# Designing a nanobody against an HPt domain

The surface this nanobody covers is a mostly helical face of an HPt domain-containing protein from *Leeuwenhoekiella aequorea*, where hydrophobic side chains lie between acidic and basic ones. All structures and binding outcomes described here are computed, and none has been measured.

Target sequence: MITEIPDLNKIKHIAADSKDFEYELIAILKEELPLEINQYYLHLKTQDFIKCAADVHKLKHKISILNMHMSYEFAIIYEDELKLGDNKSSLHFDKILNAMSTFISKI

Starting nanobody: EVQLVESGGGLVQPGGSLRLSCAASGYTSSIRVLGWYRQAPGKGREFVAAIRGDVTTVYADSVKGRFTISRDNSKNTVYLQMNSLRAEDTAVYYCAAITFPRGITVYWGQGTQVTVSS

In silico complex, binder last:
Amino acid sequence: MITEIPDLNKIKHIAADSKDFEYELIAILKEELPLEINQYYLHLKTQDFIKCAADVHKLKHKISILNMHMSYEFAIIYEDELKLGDNKSSLHFDKILNAMSTFISKI
Amino acid sequence: EVQLVESGGGLVQPGGSLRLSCAASGYTSSIRVLGWYRQAPGKGREFVAAIRGDVTTVYADSVKGRFTISRDNSKNTVYLQMNSLRAEDTAVYYCAAITFPRGITVYWGQGTQVTVSS
Repeated sequence: MITEIPDLNKIKHIAADSKDFEYELIAILKEELPLEINQYYLHLKTQDFIKCAADVHKLKHKISILNMHMSYEFAIIYEDELKLGDNKSSLHFDKILNAMSTFISKI
Repeated sequence: EVQLVESGGGLVQPGGSLRLSCAASGYTSSIRVLGWYRQAPGKGREFVAAIRGDVTTVYADSVKGRFTISRDNSKNTVYLQMNSLRAEDTAVYYCAAITFPRGITVYWGQGTQVTVSS
């Protein structure tokens, strides 16, 4: 397992010199990420892998926002795996989602 | 994918007012934030104002109380009302759309010149 630490460098770049804008961009992540994760696990529980693939497509955008390059490349592969009806890599994706959730809870 | 067209720039006296408009087109359902940046000659681009949804607004400290960002609910158009203009507000103003479709992406307009001079 590759342990990849999220960071805010992309968000800070867009916010430039505005801390208030940085916090507003972070607020978007705090609002959206839990809902997208919950949707993914709902579809995973019913083994709807096509819908899981669509969920992973959305989640990889959040992975990229948190500057997790290796996890983004994995998510591309995992999305394709799900489209073929396979979820053998789901435990690795769980760890990525846990890292993201832990990070956004601390900021 | 997202196209932005600014309008409303021009020459104005100190203390005057100007209203900028920015029309967004294309894949606008991906837009999370609409906003304005500005760039004076020889300086970097700086944040001015942003709106998320139609009520959540953020302003740079240098423009608070003088500028108001707003959005037309029936259009994909964002406005920047600029009051009490000062010489230091002179810049090219750029509309920005912040989208999330492949990570966080910023789309820029062409820019509109605002000049505050006696």

Numbering runs sequentially along each chain rather than following an antibody scheme. The target's I14, F21, I28 and I65 form the hydrophobic patch, met by the binder's V33 in CDR1, A50 and V58 in CDR2, and I98, F100, I104 and V106 in CDR3. Around it, binder R32 forms a salt bridge with target E32, and binder R52 with target E24 and E31. The framework joins in through Y37, F47 and K64.

Each round mutates the best design so far and is compared with it. Mutations are carried forward only when the prediction improves.

## Round 1: R32F and R52N

R32F in CDR1 with R52N in CDR2 is expected to hurt badly. The variant cannot be placed reliably on the target. Neither phenylalanine nor asparagine is charged, so losing the arginines' salt bridges to target E24, E31 and E32 is a likely cause.

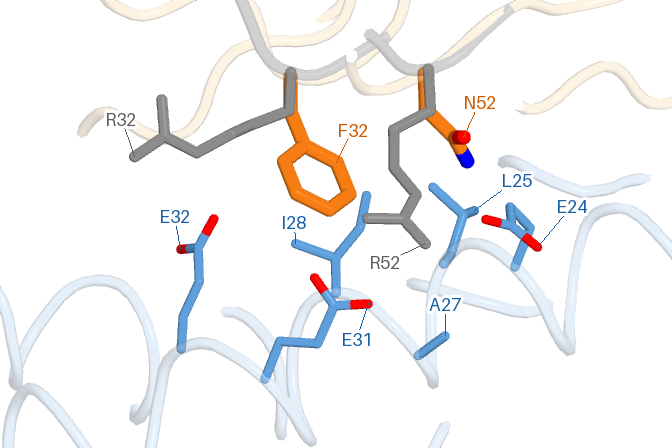
R32F and R52N, laid onto the earlier design's pose near target E24, E31 and E32, with old side chains gray, new ones orange and target residues blue. Here and below, any dashes link polar atoms that lie close in one sampled model; only those that persist from model to model count as bonds in the text.

## Round 2: I98L and G103V

Together, the CDR3 mutations I98L and G103V are expected to hurt. Binder I98 lies against target I14 and F21, while G103 only grazes target H61, S64 and I65. The variant's position is uncertain, so any explanation is tentative: leucine branches differently from isoleucine, and valine restricts a backbone that glycine leaves flexible.

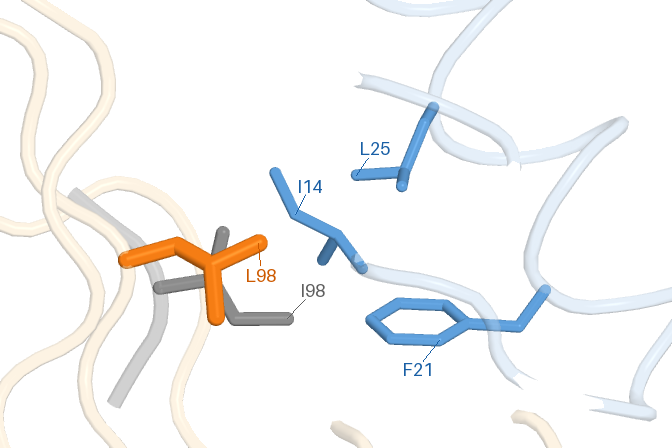
I98L beside target I14, F21 and L25.

## Round 3: T28I and P101V

T28I in CDR1 and P101V in CDR3 are expected to help, and both are carried forward. Binder position 28 makes no consistent contact before or after. Valine at 101 gives up proline's backbone hydrogen bond to target H61 and only brushes it, and binder T56 loses touch with target E24. These contacts do not explain the gain.

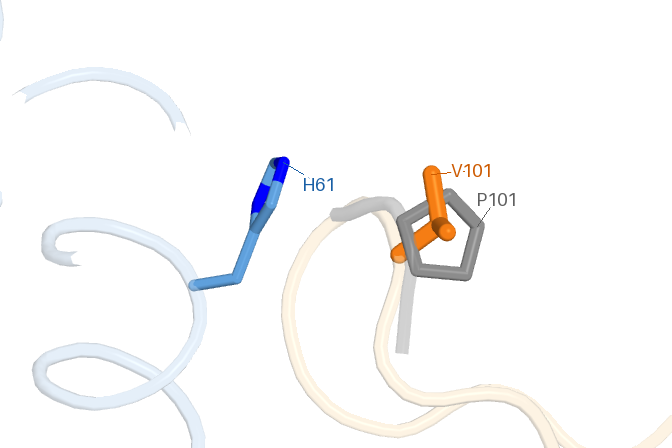
P101V beside target H61.

## Round 4: R32Y and G103D

A large loss is expected from R32Y in CDR1 with G103D in CDR3. Tyrosine still meets target I28, but replaces the salt bridge to target E32 with a hydrogen bond. The aspartate gains a salt bridge to target K10 and a hydrogen bond to S64, while binder F100 loses target L29. The new polar contacts apparently cannot offset what is disturbed.

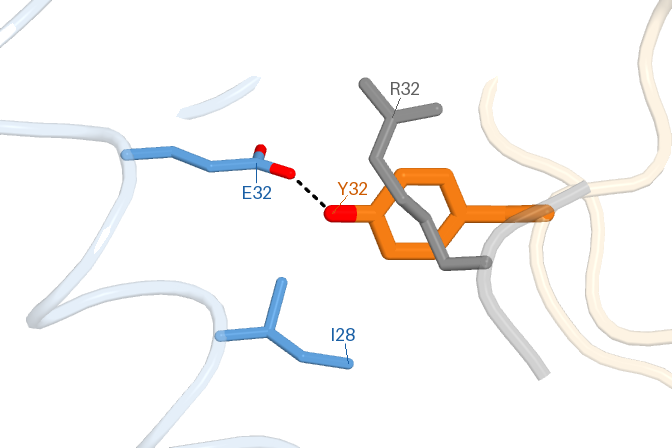
R32Y beside target I28 and E32.

## Round 5: V33Q and F100Y

Combining V33Q in CDR1 with F100Y in CDR3 is expected to hurt severely. Glutamine stays against target F21. Tyrosine keeps target I28 and I65 but loses L29, and binder R32 no longer nestles against target I28 and E32. Both mutations bring polar groups to hydrophobic surface, where shedding their water may be costly.

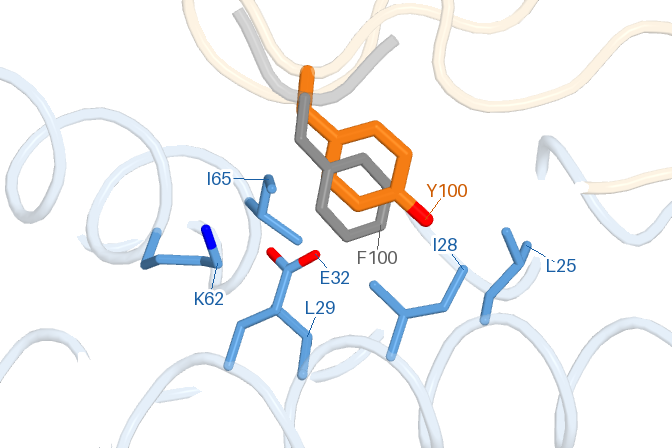
F100Y among target I28, L29 and I65.

## Round 6: F100S and G103S

Two serines in CDR3, F100S and G103S, are expected to hurt a great deal. S100 gives up the ring's contacts with target I28, L29 and I65 and merely skims E32. S103 rests on target H61, but binder I104 loses target K10 and I14. The loop seems to forfeit much of its hydrophobic grip.

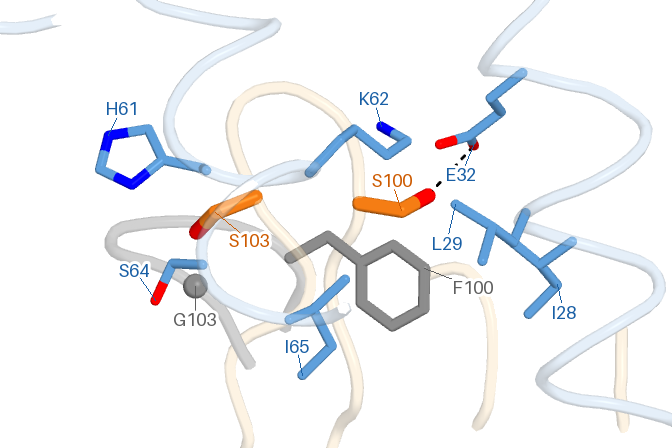
F100S and G103S near target I28, L29, H61 and I65.

## Round 7: I98F and F100K

I98F and F100K, both in CDR3, are expected to do heavy damage. No dependable binding arrangement emerges. A ring may crowd the space isoleucine fills beside target I14 and F21, and lysine brings a charge where phenylalanine meets only hydrophobic residues.

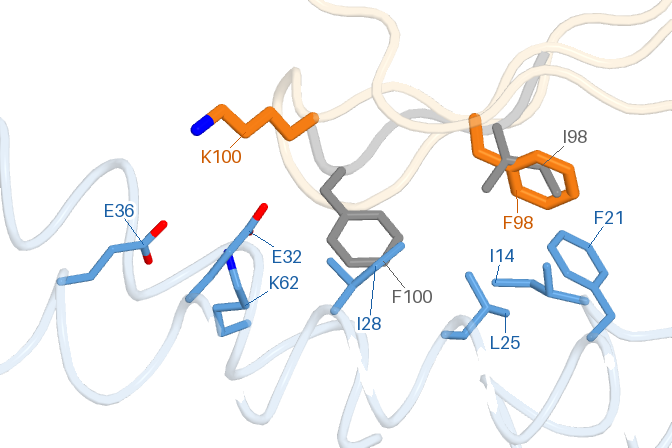
I98F and F100K near target I14, F21, I28 and K62.

## Round 8: F100V and I104Y

The CDR3 pair F100V and I104Y is expected to make little difference, so neither is kept. Valine leaves target I28, L29 and I65 for H61 and K62. Tyrosine keeps target I14 and I65, loses K10, reaches I11, L25 and I28, and hydrogen-bonds to the L25 backbone. The new ring may compensate for the old one, covering part of the same patch from another position.

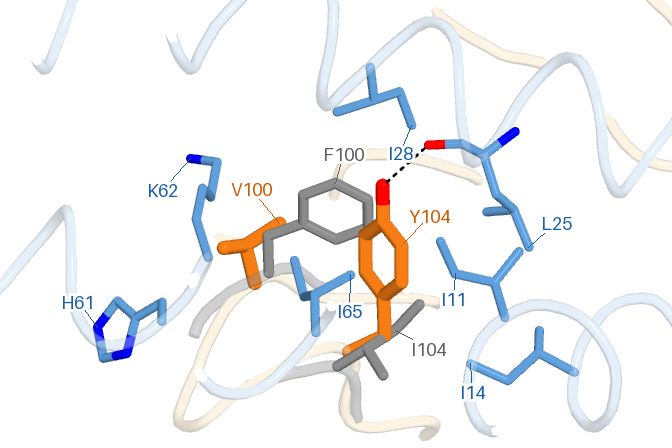
F100V and I104Y among target I11, I14, L25, I28, H61 and I65.

## Round 9: R52G and I104M

With R52G in CDR2 and I104M in CDR3, the design is expected to suffer greatly. Glycine abandons target E24, E31 and I28, and binder D54 now sits close to the like-charged E24. Methionine trades target K10 for I11 while keeping I14 and I65. Binder R32 and F100 also lose some packing. The missing positive charge is a plausible cause, though it is not isolated.

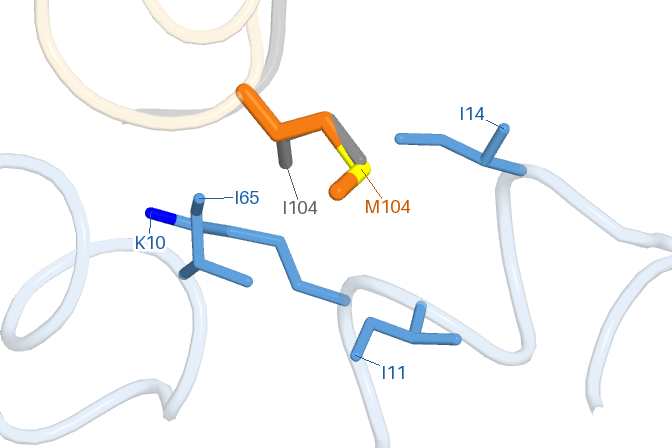
I104M among target K10, I11, I14 and I65.

## Round 10: R32L and R52M

R32L in CDR1 and R52M in CDR2 are expected to hurt sharply. As in round 1, the model finds no trustworthy placement. Leucine and methionine could imitate arginine's hydrocarbon stem against target I28, but neither can form salt bridges with the neighboring glutamates.

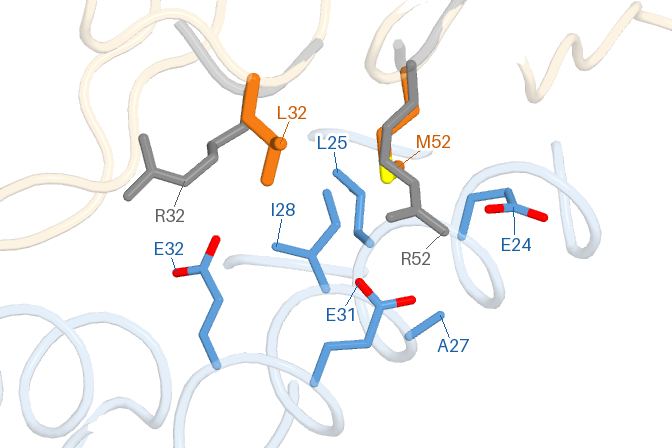
R32L and R52M, laid onto the earlier design's pose near target E24, I28, E31 and E32.

## Round 11: F100L and G103A

In CDR3, F100L with G103A is expected to hurt substantially. Leucine retains target I28 and I65 but not L29, and binder R32 loses target I28. Alanine gains a backbone hydrogen bond to target H61. Such modest contact changes only partly explain the large drop; the flat ring or glycine's flexibility may matter.

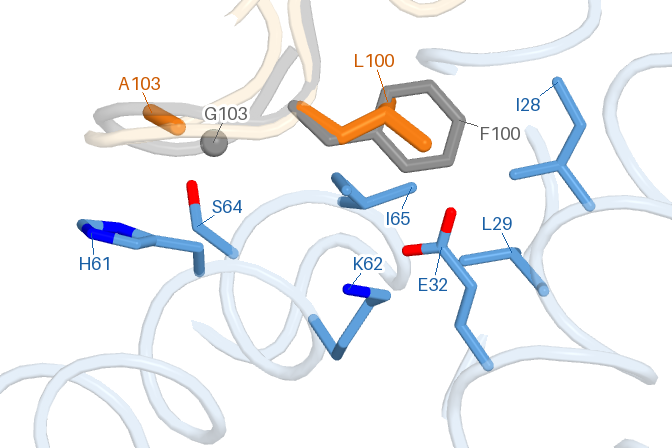
F100L and G103A near target I28, L29, H61 and I65.

## Round 12: I104V and V106M

The CDR3 mutations I104V and V106M are expected to hurt. The shorter valine keeps target I14 and I65 but loses K10. Methionine meets target I14 as its predecessor did, and binder T56 regains target E24. With the partners so little changed, a poorer fit around I14 is only a possibility.

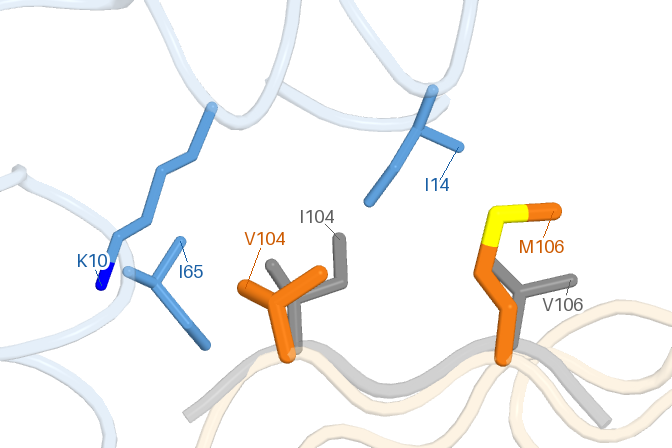
I104V and V106M near target K10, I14 and I65.

## Round 13: R32T and V106F

R32T in CDR1 plus V106F in CDR3 is expected to be very harmful. The variant has no convincing position on the target. Threonine cannot replace the salt bridge to target E32, and phenylalanine may be too bulky for valine's place beside target I14.

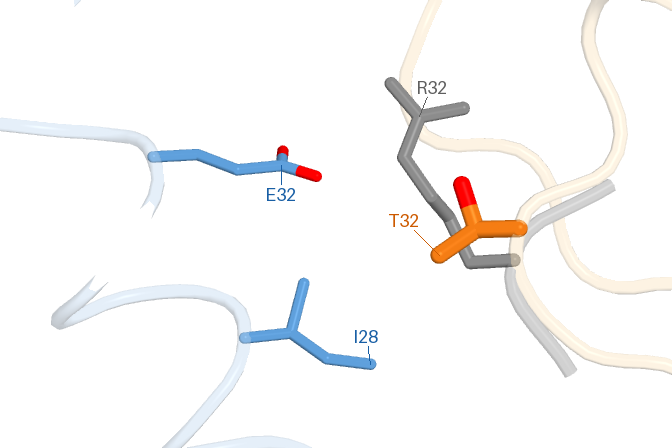
R32T beside target I28 and E32.

## Round 14: R32K and V58Y

R32K in CDR1 and V58Y in CDR2 are expected to hurt considerably. Lysine preserves the salt bridge to target E32, though not arginine's packing. Tyrosine hydrogen-bonds to target E24 but loses valine's contacts with D20 and F21. Elsewhere, binder K64 loses its salt bridge to target D20, and binder I98 and I104 slip from target I14 and K10, respectively. The larger ring may shift how the nanobody sits.

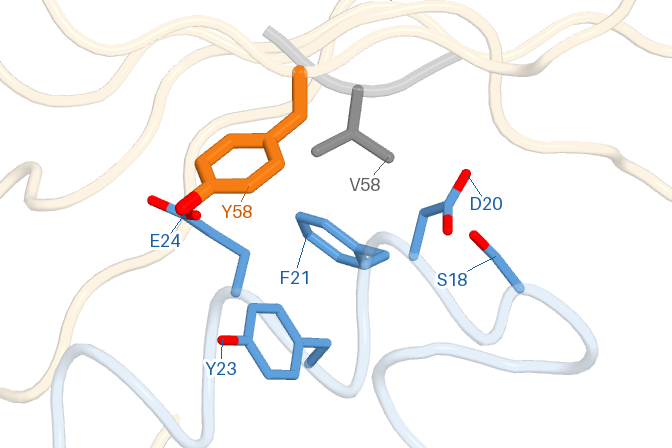
V58Y near target D20, F21 and E24.

## Round 15: V58L and I98V

V58L in CDR2 with I98V in CDR3 is expected to hurt. Leucine still meets target D20, F21 and E24, but V98 keeps only target I14 and loses F21. Binder A50 also loses F21, and the bridge from binder K64 to target D20 breaks again. Even small size changes seem to loosen the fit around F21.

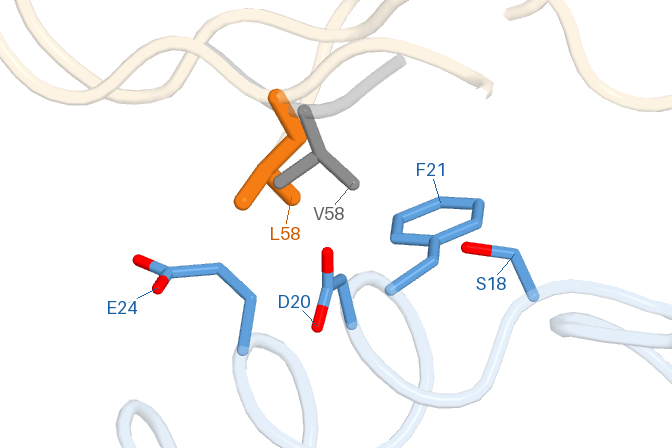
V58L near target D20, F21 and E24.

## Round 16: I98R and F100Y

A steep decline is expected from I98R and F100Y in CDR3. How this variant would sit remains unresolved. Arginine puts a charge where isoleucine meets target I14 and F21, and tyrosine adds a hydroxyl to the ring covering target I28, L29 and I65. Either could be costly to bury.

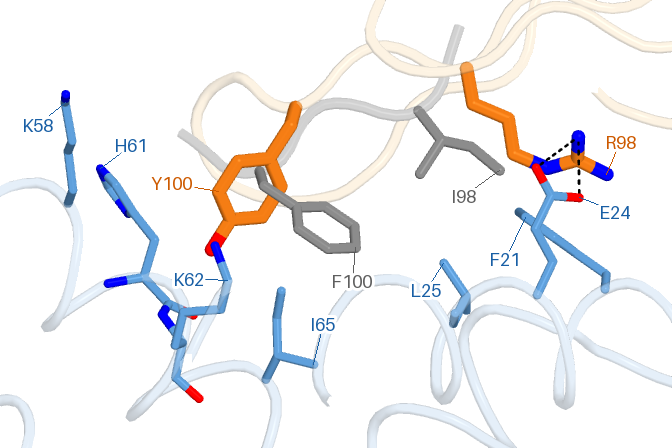
I98R and F100Y near target F21, L25, K62 and I65.

## Round 17: I98Y and G103T

I98Y and G103T, again in CDR3, are expected to hurt badly. The model cannot settle on a placement. Tyrosine may overfill the space by target I14 and F21, while branched threonine may strain the loop near target H61.

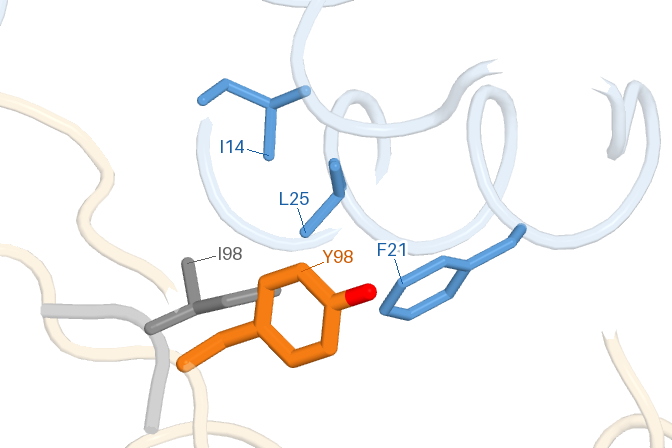
I98Y beside target I14, F21 and L25.

## Round 18: R32K and R52K

R32K in CDR1 and R52K in CDR2 are expected to help, and both are carried forward. K32 keeps the salt bridge to target E32 and is no longer close to the like-charged target K62. K52 bridges to target E24 and lies along E24 and I28, although the bridge to E31 goes. Binder T56 regains target E24, while binder I98 loses target I14.

Lysine may supply the charge in a slimmer form that fits better. Since R32K also appears in round 14, this result points toward V58Y as the trouble there, unless K32 needs K52 beside it.

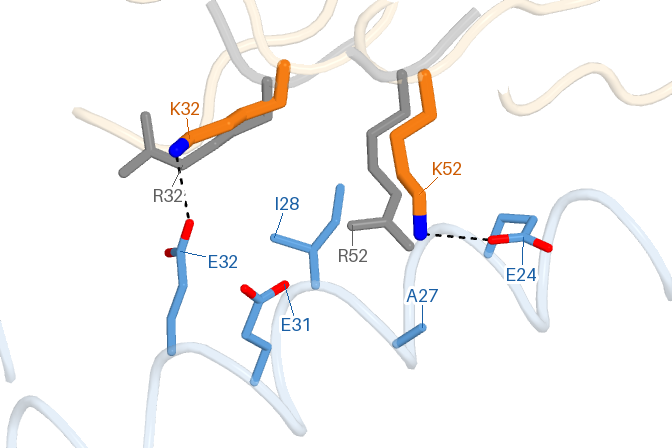
R32K and R52K near target E24, I28, E31 and E32.

## Round 19: V101Y and G103R

The CDR3 pair V101Y and G103R is expected to hurt greatly. Tyrosine, like valine, only grazes target H61. Arginine loses the backbone hydrogen bond that G103 now makes to H61 and approaches target K10, where the like charges probably repel. Binder R102 picks up a hydrogen bond to H61 and binder I98 regains target I14, but binder F100 loses target L25.

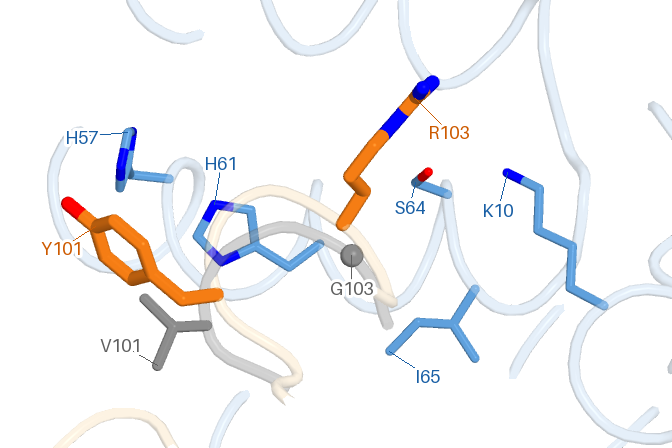
V101Y and G103R near target K10, H61 and S64.

## The final design

The best design overall comes from round 18 and carries T28I, R32K, R52K and P101V. It is predicted to bind far better than the start, with a confidently modelled interface.

Final nanobody: EVQLVESGGGLVQPGGSLRLSCAASGYISSIKVLGWYRQAPGKGREFVAAIKGDVTTVYADSVKGRFTISRDNSKNTVYLQMNSLRAEDTAVYYCAAITFVRGITVYWGQGTQVTVSS

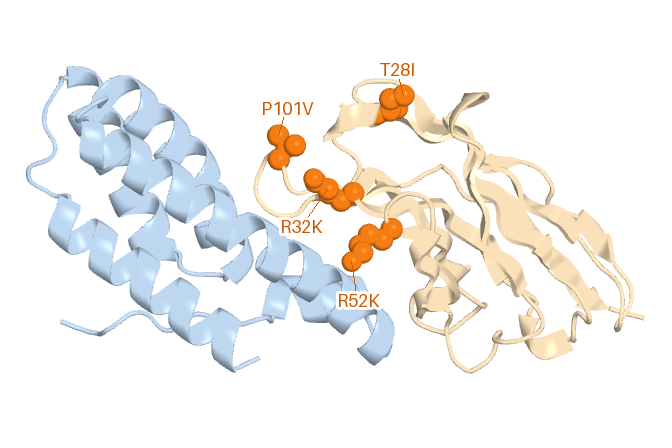
The whole final complex, with the target pale blue, the binder pale orange and side chains that differ from the start as orange spheres.

## What this target wants from a binder

Because mutations come in pairs, preferences at single positions are inferences. The predictions favor positive charges at binder positions 32 and 52, facing target E32 and E24, with the lysine pair ahead of the arginine pair. Every variant with an uncharged residue at either position fares much worse.

They also favor a closely fitted hydrophobic center. Binder V33, A50, V58 and I98 surround target F21, and binder I104 and V106 cover target I14. Binder F100 spans target L25, I28, L29 and I65, and its replacement is tolerated only when valine there accompanies tyrosine at 104. The final framework adds F47 against target S18 and F21, a hydrogen bond from Y37 to the target's I14 backbone, and a salt bridge from K64 to target D20.

Glycine is favored at binder position 103, beside target H61, as every variant replacing it does worse. The predictions argue against resizing binder residues 58 and 98, putting polar or charged groups on the hydrophobic patch, and bringing positive charge close to target K10.